Designing a minibinder against a GNAT family N-acetyltransferase

How does a small protein hold on to a surface where oily, polar and charged groups lie side by side? It has to cover the hydrophobic patches while offering a partner to the polar groups it takes away from water. That is the problem posed by our site, which spans helix, strands and loops on a GNAT family N-acetyltransferase from Latilactobacillus.

Here is the target: MFIETANLTDIGALTTLYQALTTEMHAFQPTNYQEKSSPDFFTWKMMVEDKRQTVYITRNQDQITSFCHVTTAQTSPSNLFISHQFAYVTALYVHPDYRRQGLATVLLVQARTWQSKKQLAFLELTVLGNNQSALQLYQKLGFVTQNQTLRQI

And here is our starting minibinder, 92 residues long: SDEDLSPEELEELEEFIMQLFFAMWRYLLFYGSGPYEFIFDTKNPEVLKDAQEAFEEFKEFAEERGGNVSQKEQREFLEKKVKKFKKKRKKR

Here is the predicted structure of the unmutated complex.
Amino acid sequence: MFIETANLTDIGALTTLYQALTTEMHAFQPTNYQEKSSPDFFTWKMMVEDKRQTVYITRNQDQITSFCHVTTAQTSPSNLFISHQFAYVTALYVHPDYRRQGLATVLLVQARTWQSKKQLAFLELTVLGNNQSALQLYQKLGFVTQNQTLRQI
Amino acid sequence: SDEDLSPEELEELEEFIMQLFFAMWRYLLFYGSGPYEFIFDTKNPEVLKDAQEAFEEFKEFAEERGGNVSQKEQREFLEKKVKKFKKKRKKR
Repeated sequence: MFIETANLTDIGALTTLYQALTTEMHAFQPTNYQEKSSPDFFTWKMMVEDKRQTVYITRNQDQITSFCHVTTAQTSPSNLFISHQFAYVTALYVHPDYRRQGLATVLLVQARTWQSKKQLAFLELTVLGNNQSALQLYQKLGFVTQNQTLRQI
Repeated sequence: SDEDLSPEELEELEEFIMQLFFAMWRYLLFYGSGPYEFIFDTKNPEVLKDAQEAFEEFKEFAEERGGNVSQKEQREFLEKKVKKFKKKRKKR
């Protein structure tokens, strides 16, 4: 197992993994997420090639076993907020057969290295409110809740 | 009609596409999620001006739809702005 940066030949496999991710997100929150959704080719090409973002993968032989997409973001400048440029993880997925082997941790450590190399203020992500397993992992890795979105039913 | 762009104009077009698409994608990603915005990463003043103008139009387009803009609609919007970009360069 080792980490690679994705390239264009990986887009087919990444599409399958992303569709599995969105299917799991749909299962957590059926009213909020489409299942089997994925970026189109142009969006993947941007995610892989634009210097302001990157896609990290793990591979076992010819199989991509996990991926993480991290991008730059910025807090809005205003007289109420301190402006920051930061790294944001938009997607993180580990193939079910390769879970509990530390792959998510390895990818997030790599994303933090990318954040530091880009001299960005911090690494941030969003976790679904009812995904306790992911929340526990992120807390163990040092993530601290910054805000919560509450919806009245 | 198709017009051949100079190598410099082609570089400007590629930068315009990347800046605008990234801004549009980021705007939708964070739609309704707090005070996030995109700052364009280009030092070319004509690209910056064109990208800022197009992005302001995109924000209005997205707001009218409550942020519900499909990948197809994003591409169609981008294609319209590319045509406008090319037309401006031709008229210059």

Every structure and verdict here comes from computed predictions of the interface, not from measurement. We compare each mutant with the template, meaning the best design so far. At first that is the starting design, which cannot be placed on the target with confidence.

1. The Q19D mutant is predicted to gain a great deal of affinity for the target. The binder now takes up a defined position, and its new Asp19, in helix 1, forms a salt bridge with the target's Arg52. Glutamine is neutral and aspartate negative, so we can infer that pairing the charges helps anchor the helix. This mutant becomes the template.

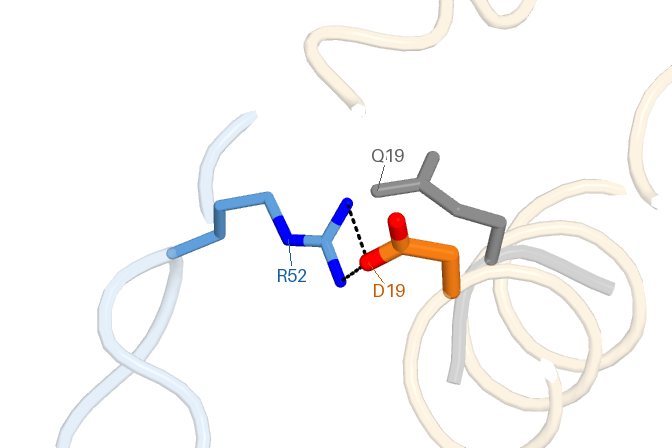
Q19D beside target Arg52, with the old side chain in gray, the new one in orange and the target in blue. Only one of the repeated predictions is pictured each time, with dashes for its possible hydrogen bonds; the text counts only contacts that most of the models share.

2. Following W25I, the complex shows severely impaired binding in the prediction. The template's Trp25, in helix 1, lies against target Met46, Met47, His69 and Thr71; with isoleucine, no reliable arrangement emerges. A side chain that branches close to the backbone may fit poorly here. The template stays.

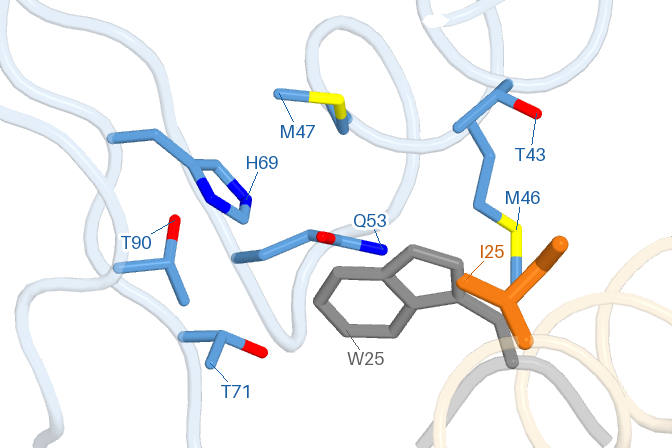
W25I, with target residues including Met46, Met47, His69 and Thr71.

3. The mutant carrying F21I and E37Y falls far short of the template in predicted binding. Binder Phe21, in helix 1, normally covers target Phe42, Thr43 and Met46, while Glu37, in a binder loop, makes a backbone-to-backbone hydrogen bond with target Gln74 and touches Ser76. The mutant's placement is uncertain. Losing the ring at 21 is a plausible cause, but we cannot separate the edits.

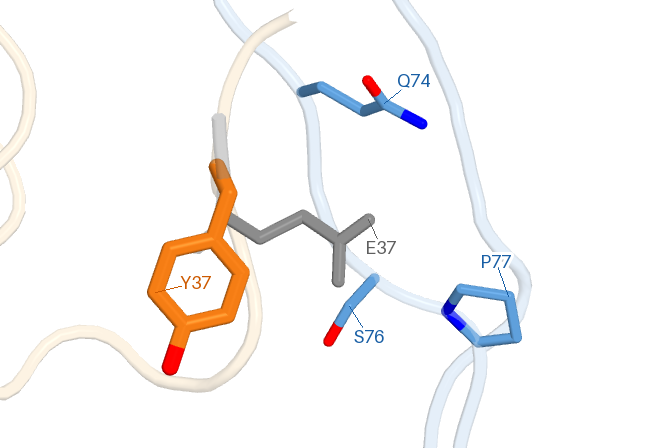
E37Y overlaid on the template's pose, near target Gln74, Ser76 and Pro77.

4. Taken alone, F30H is expected to make binding much less tight. Phe30, in binder helix 1, rests on target Ala73 and Tyr88, and the histidine mutant has no clear docking position. Histidine keeps a ring, but a smaller, more polar one, which probably suits this hydrophobic patch poorly.

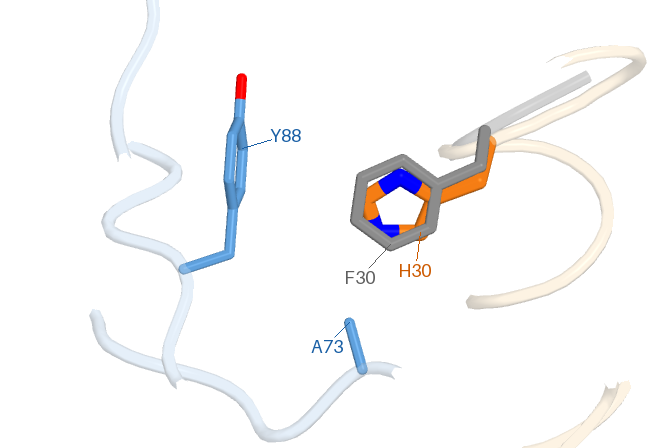
F30H overlaid on the template's pose, beside target Ala73 and Tyr88.

5. With W25F and Q71K, the modelled binder grips the target far worse. Besides shrinking the ring that meets target Met46 and Met47, this mutant replaces Gln71 in binder helix 3, which hydrogen-bonds to the backbone of target Ser38 and Asp40 and lies along Pro39. No dependable complex results. Lysine cannot both donate and accept hydrogen bonds as an amide does, though either edit could be responsible.

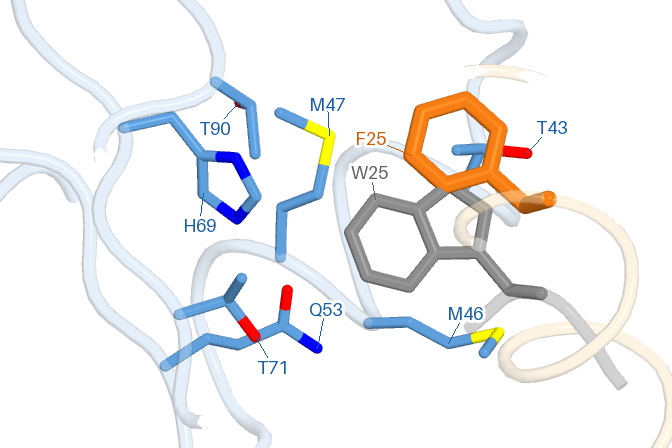
W25F, with target residues including Met46, Met47, His69 and Thr71.

6. The F22Y and R75G mutant is predicted to lose much of its affinity. In the template, Phe22 of helix 1 contacts target Met46, Arg52 and Gln53, and Arg75 of helix 3 forms a salt bridge with target Asp40 while leaning on Phe42. The mutant cannot be positioned reliably. Glycine removes that charged side chain and tends to loosen helices, but tyrosine's added hydroxyl may also contribute.

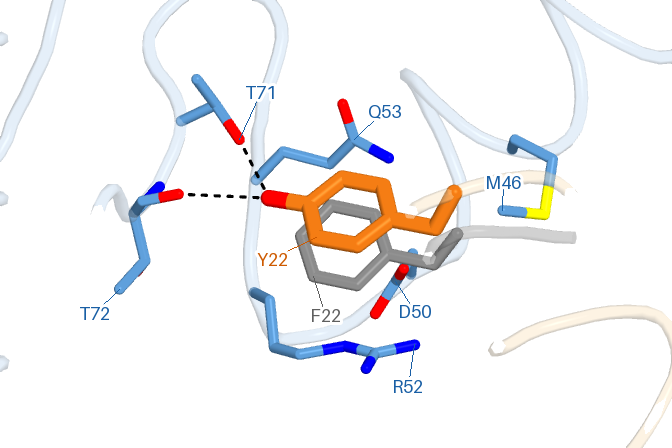
F22Y, with target residues including Met46, Arg52 and Gln53.

7. Following M18K, computed binding is impaired. Met18, in binder helix 1, touches target Met46 and Asp50, whereas lysine keeps only Met46. Notice how the effect spreads: binder Phe22 and Trp25 both lose Met46, and binder Asp41 trades its salt bridge with target Arg52 for simple packing. A positive charge so near that arginine may unsettle the neighborhood.

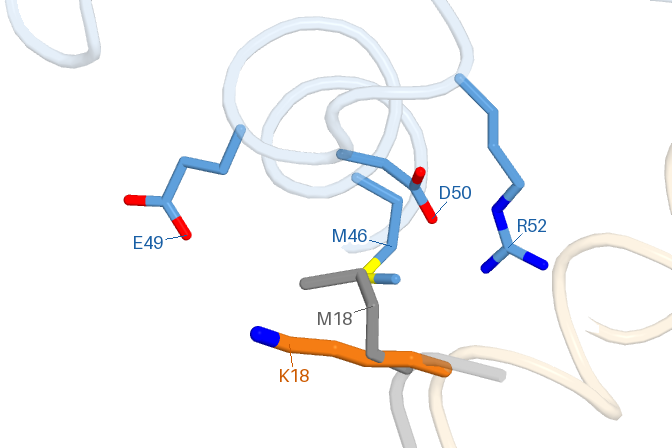
M18K among target Met46, Glu49, Asp50 and Arg52.

8. The F30L mutant underperforms the template by a wide margin in predicted binding. Where binder Phe30 meets target Ala73 and Tyr88, we now have no trustworthy structure to inspect. Leucine is thoroughly hydrophobic, so oiliness alone seems insufficient, and the size and flat face of phenylalanine probably matter too.

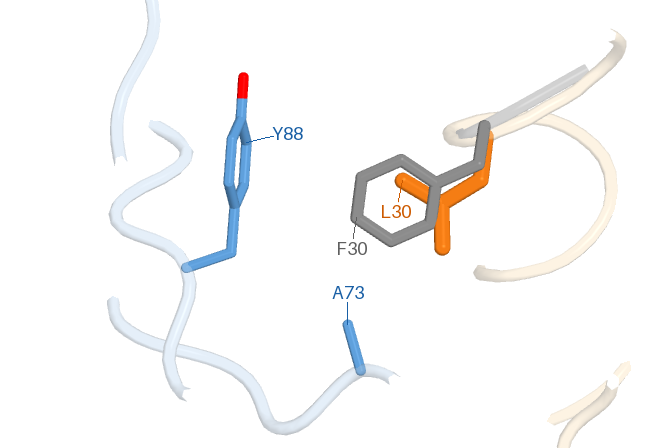
F30L overlaid on the template's pose, beside target Ala73 and Tyr88.

9. Taken together, E37F and L78K are expected to make binding far less tight. The template's Glu37 pairs with the backbone of target Gln74, and its Leu78, in helix 3, sits against target Phe42; the mutant finds no convincing placement. A charge facing that hydrophobic ring could be costly, as could a bulky ring in the binder's loop.

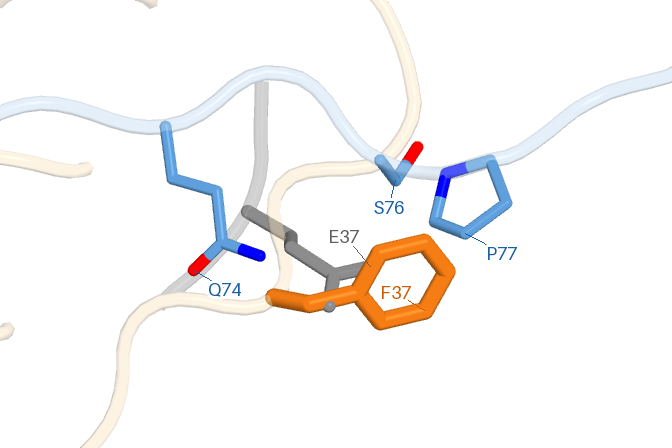
E37F overlaid on the template's pose, near target Gln74, Ser76 and Pro77.

10. With W25Q, the binder is predicted to grip the target better. Glutamine gives up the tryptophan's broad packing and only grazes target Thr43. Elsewhere, binder Met18 gains a backbone hydrogen bond to target Arg52, binder Arg26 leaves target Thr72 and Ala73 to pack against and hydrogen-bond with Thr71, and binder Phe22 loses target Met46. The helix may be settling more favorably, but the contacts do not explain why glutamine helps where isoleucine hurts. W25Q joins Q19D in the template.

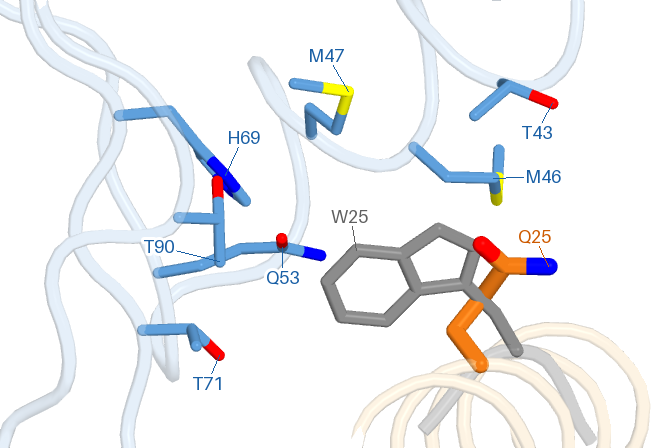
W25Q, with target residues including Thr43, Met46, Met47 and Thr71.

11. The F22Y and P35V mutant is predicted to lose affinity. Binder Tyr22 keeps target Arg52, drops Gln53 and adds hydrogen bonds to Thr72. In the binder's loop, Pro35 hydrogen-bonds through its backbone to target Ser76 and touches Phe81, whereas valine lies against Gln74 and Thr75 instead. The loop's losses may outweigh the new bonds, although neither edit is tested alone.

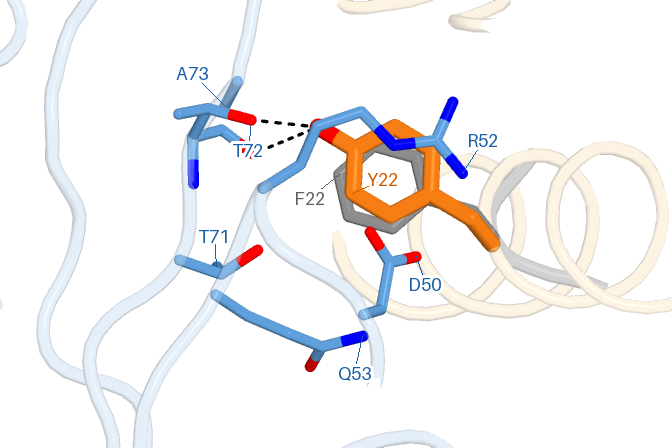
F22Y, with target residues including Arg52, Gln53 and Thr72.

12. Following F30M, the modelled complex shows weaker binding. In this template, Phe30 reaches target Ala73, Phe86 and Tyr88, and methionine retains only Phe86. As with histidine and leucine, the likely reading is that the replacement cannot cover this patch the way a phenyl ring does.

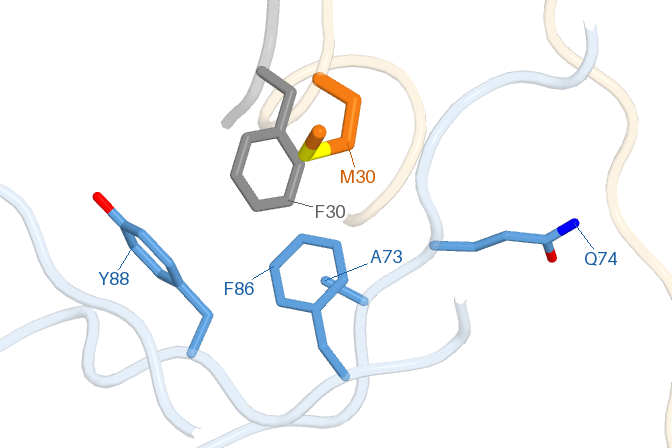
F30M among target Ala73, Gln74, Phe86 and Tyr88.

13. The mutant with F30L and Y36L trails far behind the template in predicted binding. It removes both the binder's Phe30 ring and that of loop residue Tyr36, which lies on target Thr75 and Phe86, and its position becomes uncertain. F30L was very damaging by itself in the earlier template, so we cannot tell what Y36L adds.

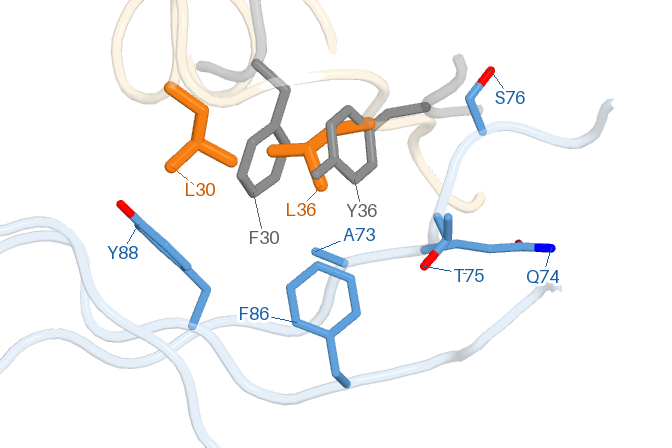
F30L and Y36L, with target residues including Ala73, Thr75, Phe86 and Tyr88.

14. Taken as a pair, P35Q and F38P are expected to tighten binding. In the binder's loop, Gln35 preserves proline's backbone hydrogen bonds to target Ser76 and its contact with Phe81. Binder residue 38 stays peripheral, brushing target Arg52 before and Gln74 after. The new contacts appear next door: binder Glu37 packs against target Gln74, and binder Ile39 gains a backbone hydrogen bond to target Arg52 and contact with Thr72. Moving the proline may shape the loop to fit the target's strand, though neither edit can take sole credit. Both enter the template.

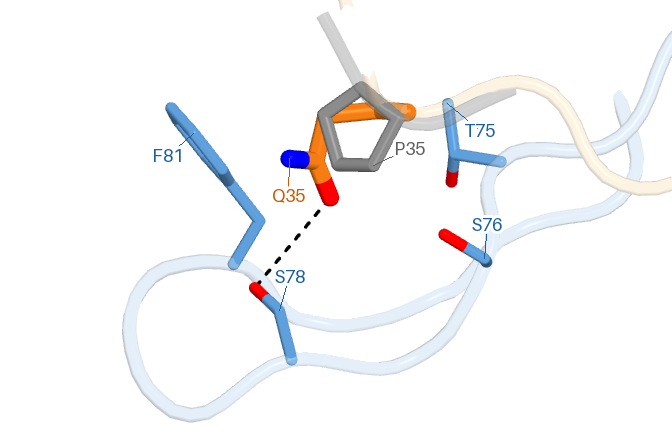
P35Q among target Thr75, Ser76, Ser78 and Phe81.

15. With F21I and E37N, the binder's computed grip is far worse. Binder Ile21 keeps target Met46 but loses Phe42 and Thr43, and binder Leu78 also parts from Phe42. Binder Asn37 retains the backbone bond to target Gln74 and contact with Ser76, but no longer packs against Gln74. New contacts, from binder Met18 to target Met46 and binder Gln25 to target Thr43, evidently do not compensate. Uncovering Phe42 is a likely cost, but again the edits come together.

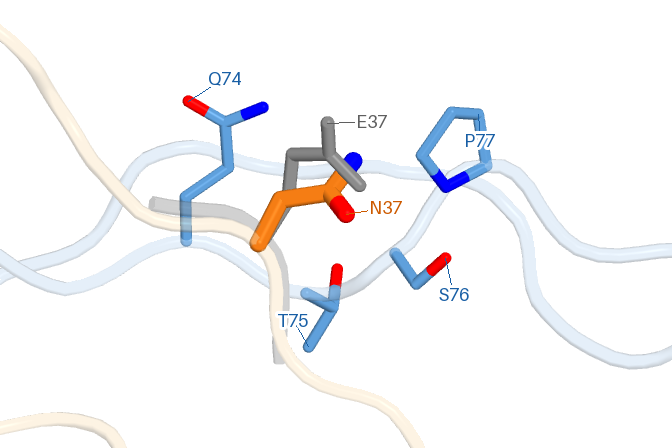
E37N beside target Gln74, Thr75, Ser76 and Pro77.

16. The L29F mutant is predicted to keep roughly the template's affinity. Leucine and phenylalanine at this position in binder helix 1 both rest on target Tyr88 and Thr90. There seems to be room for a ring but little reward for it, and the template keeps Leu29.

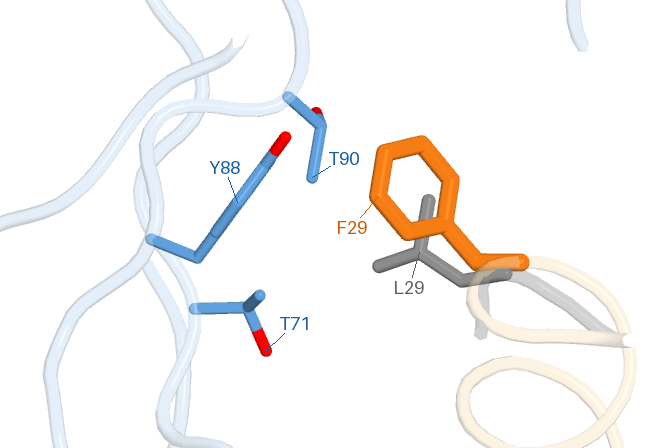
L29F beside target Thr71, Tyr88 and Thr90.

17. Following Q71Y, predicted binding is essentially unchanged. Binder Gln71 hydrogen-bonds to target Thr43 and to the backbone of Ser38 and Asp40. Tyrosine forgoes those bonds and lies across target Ser38, Pro39, Asp40 and Thr43, so broader packing may balance the loss. The template keeps Gln71.

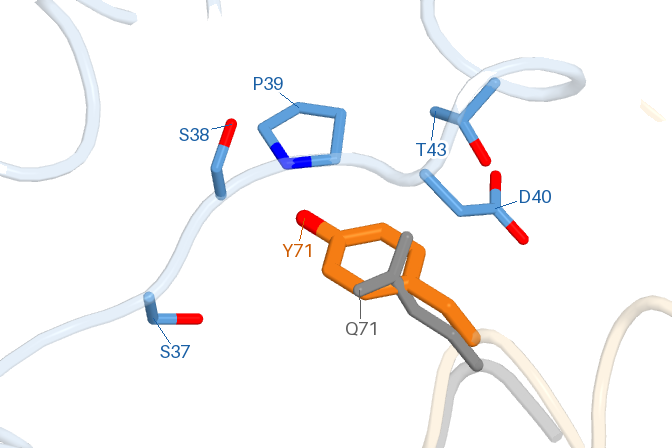
Q71Y, with target residues including Ser38, Pro39, Asp40 and Thr43.

18. The D41W mutant greatly underperforms the template in modelled binding. Asp41, in the binder's loop, forms a salt bridge with target Arg52 despite sitting near the like charge of target Asp50. Tryptophan still touches Arg52 but cannot pair with its charge. The bridge appears to be worth more than relief from that repulsion, although the added bulk may also hurt. The template keeps Asp41.

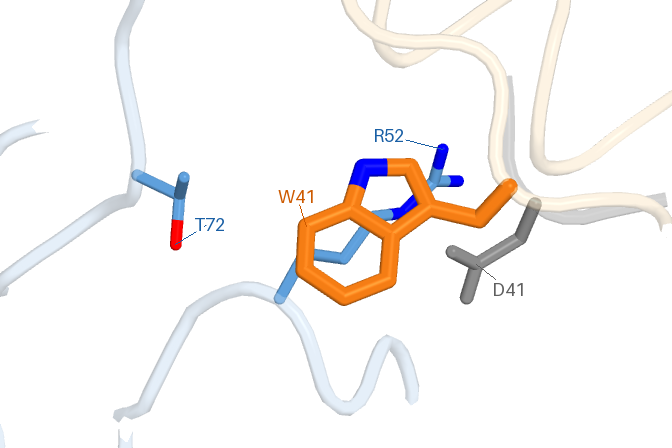
D41W beside target Arg52 and Thr72.

The best design overall is therefore mutant 14, carrying Q19D, W25Q, P35Q and F38P. Its interface is modelled with confidence, and it is predicted to bind far better than the start.

Here is its sequence: SDEDLSPEELEELEEFIMDLFFAMQRYLLFYGSGQYEPIFDTKNPEVLKDAQEAFEEFKEFAEERGGNVSQKEQREFLEKKVKKFKKKRKKR

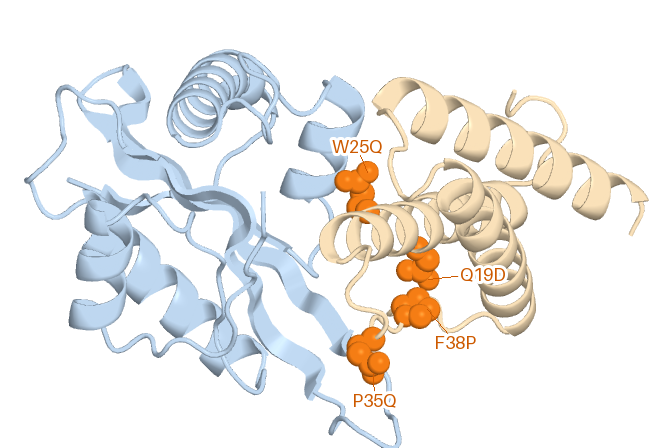
The whole final complex, with the target in pale blue, the binder in pale orange and the side chains that differ from the start as orange spheres.

So what does this target want from a binder? The predictions favor negative charge around target Arg52, supplied by binder Asp19 and Asp41 and supported by backbone hydrogen bonds from binder Met18 and Ile39. They favor phenylalanine at binder position 30, spanning target Ala73, Phe86 and Tyr88. They also appear to favor keeping target Phe42 covered by binder Phe21, Arg75 and Leu78, and keeping binder Phe22 against target Arg52 and Gln53, though that evidence comes from paired edits.

Along target Gln74 and Ser76, the hydrogen bonds come from the binder's backbone at 37 and 35, so loop shape seems to matter, and Gln35 with Pro38 is the preferred combination. At binder position 25, glutamine is favored over tryptophan despite touching the target less. Position 29 accepts leucine or phenylalanine, and position 71 glutamine or tyrosine.

As for what to avoid in the binder, the predictions argue against lysine at 18, isoleucine at 25, trading Phe30 for histidine, leucine or methionine, and replacing the acid at 41 with a bulky neutral ring.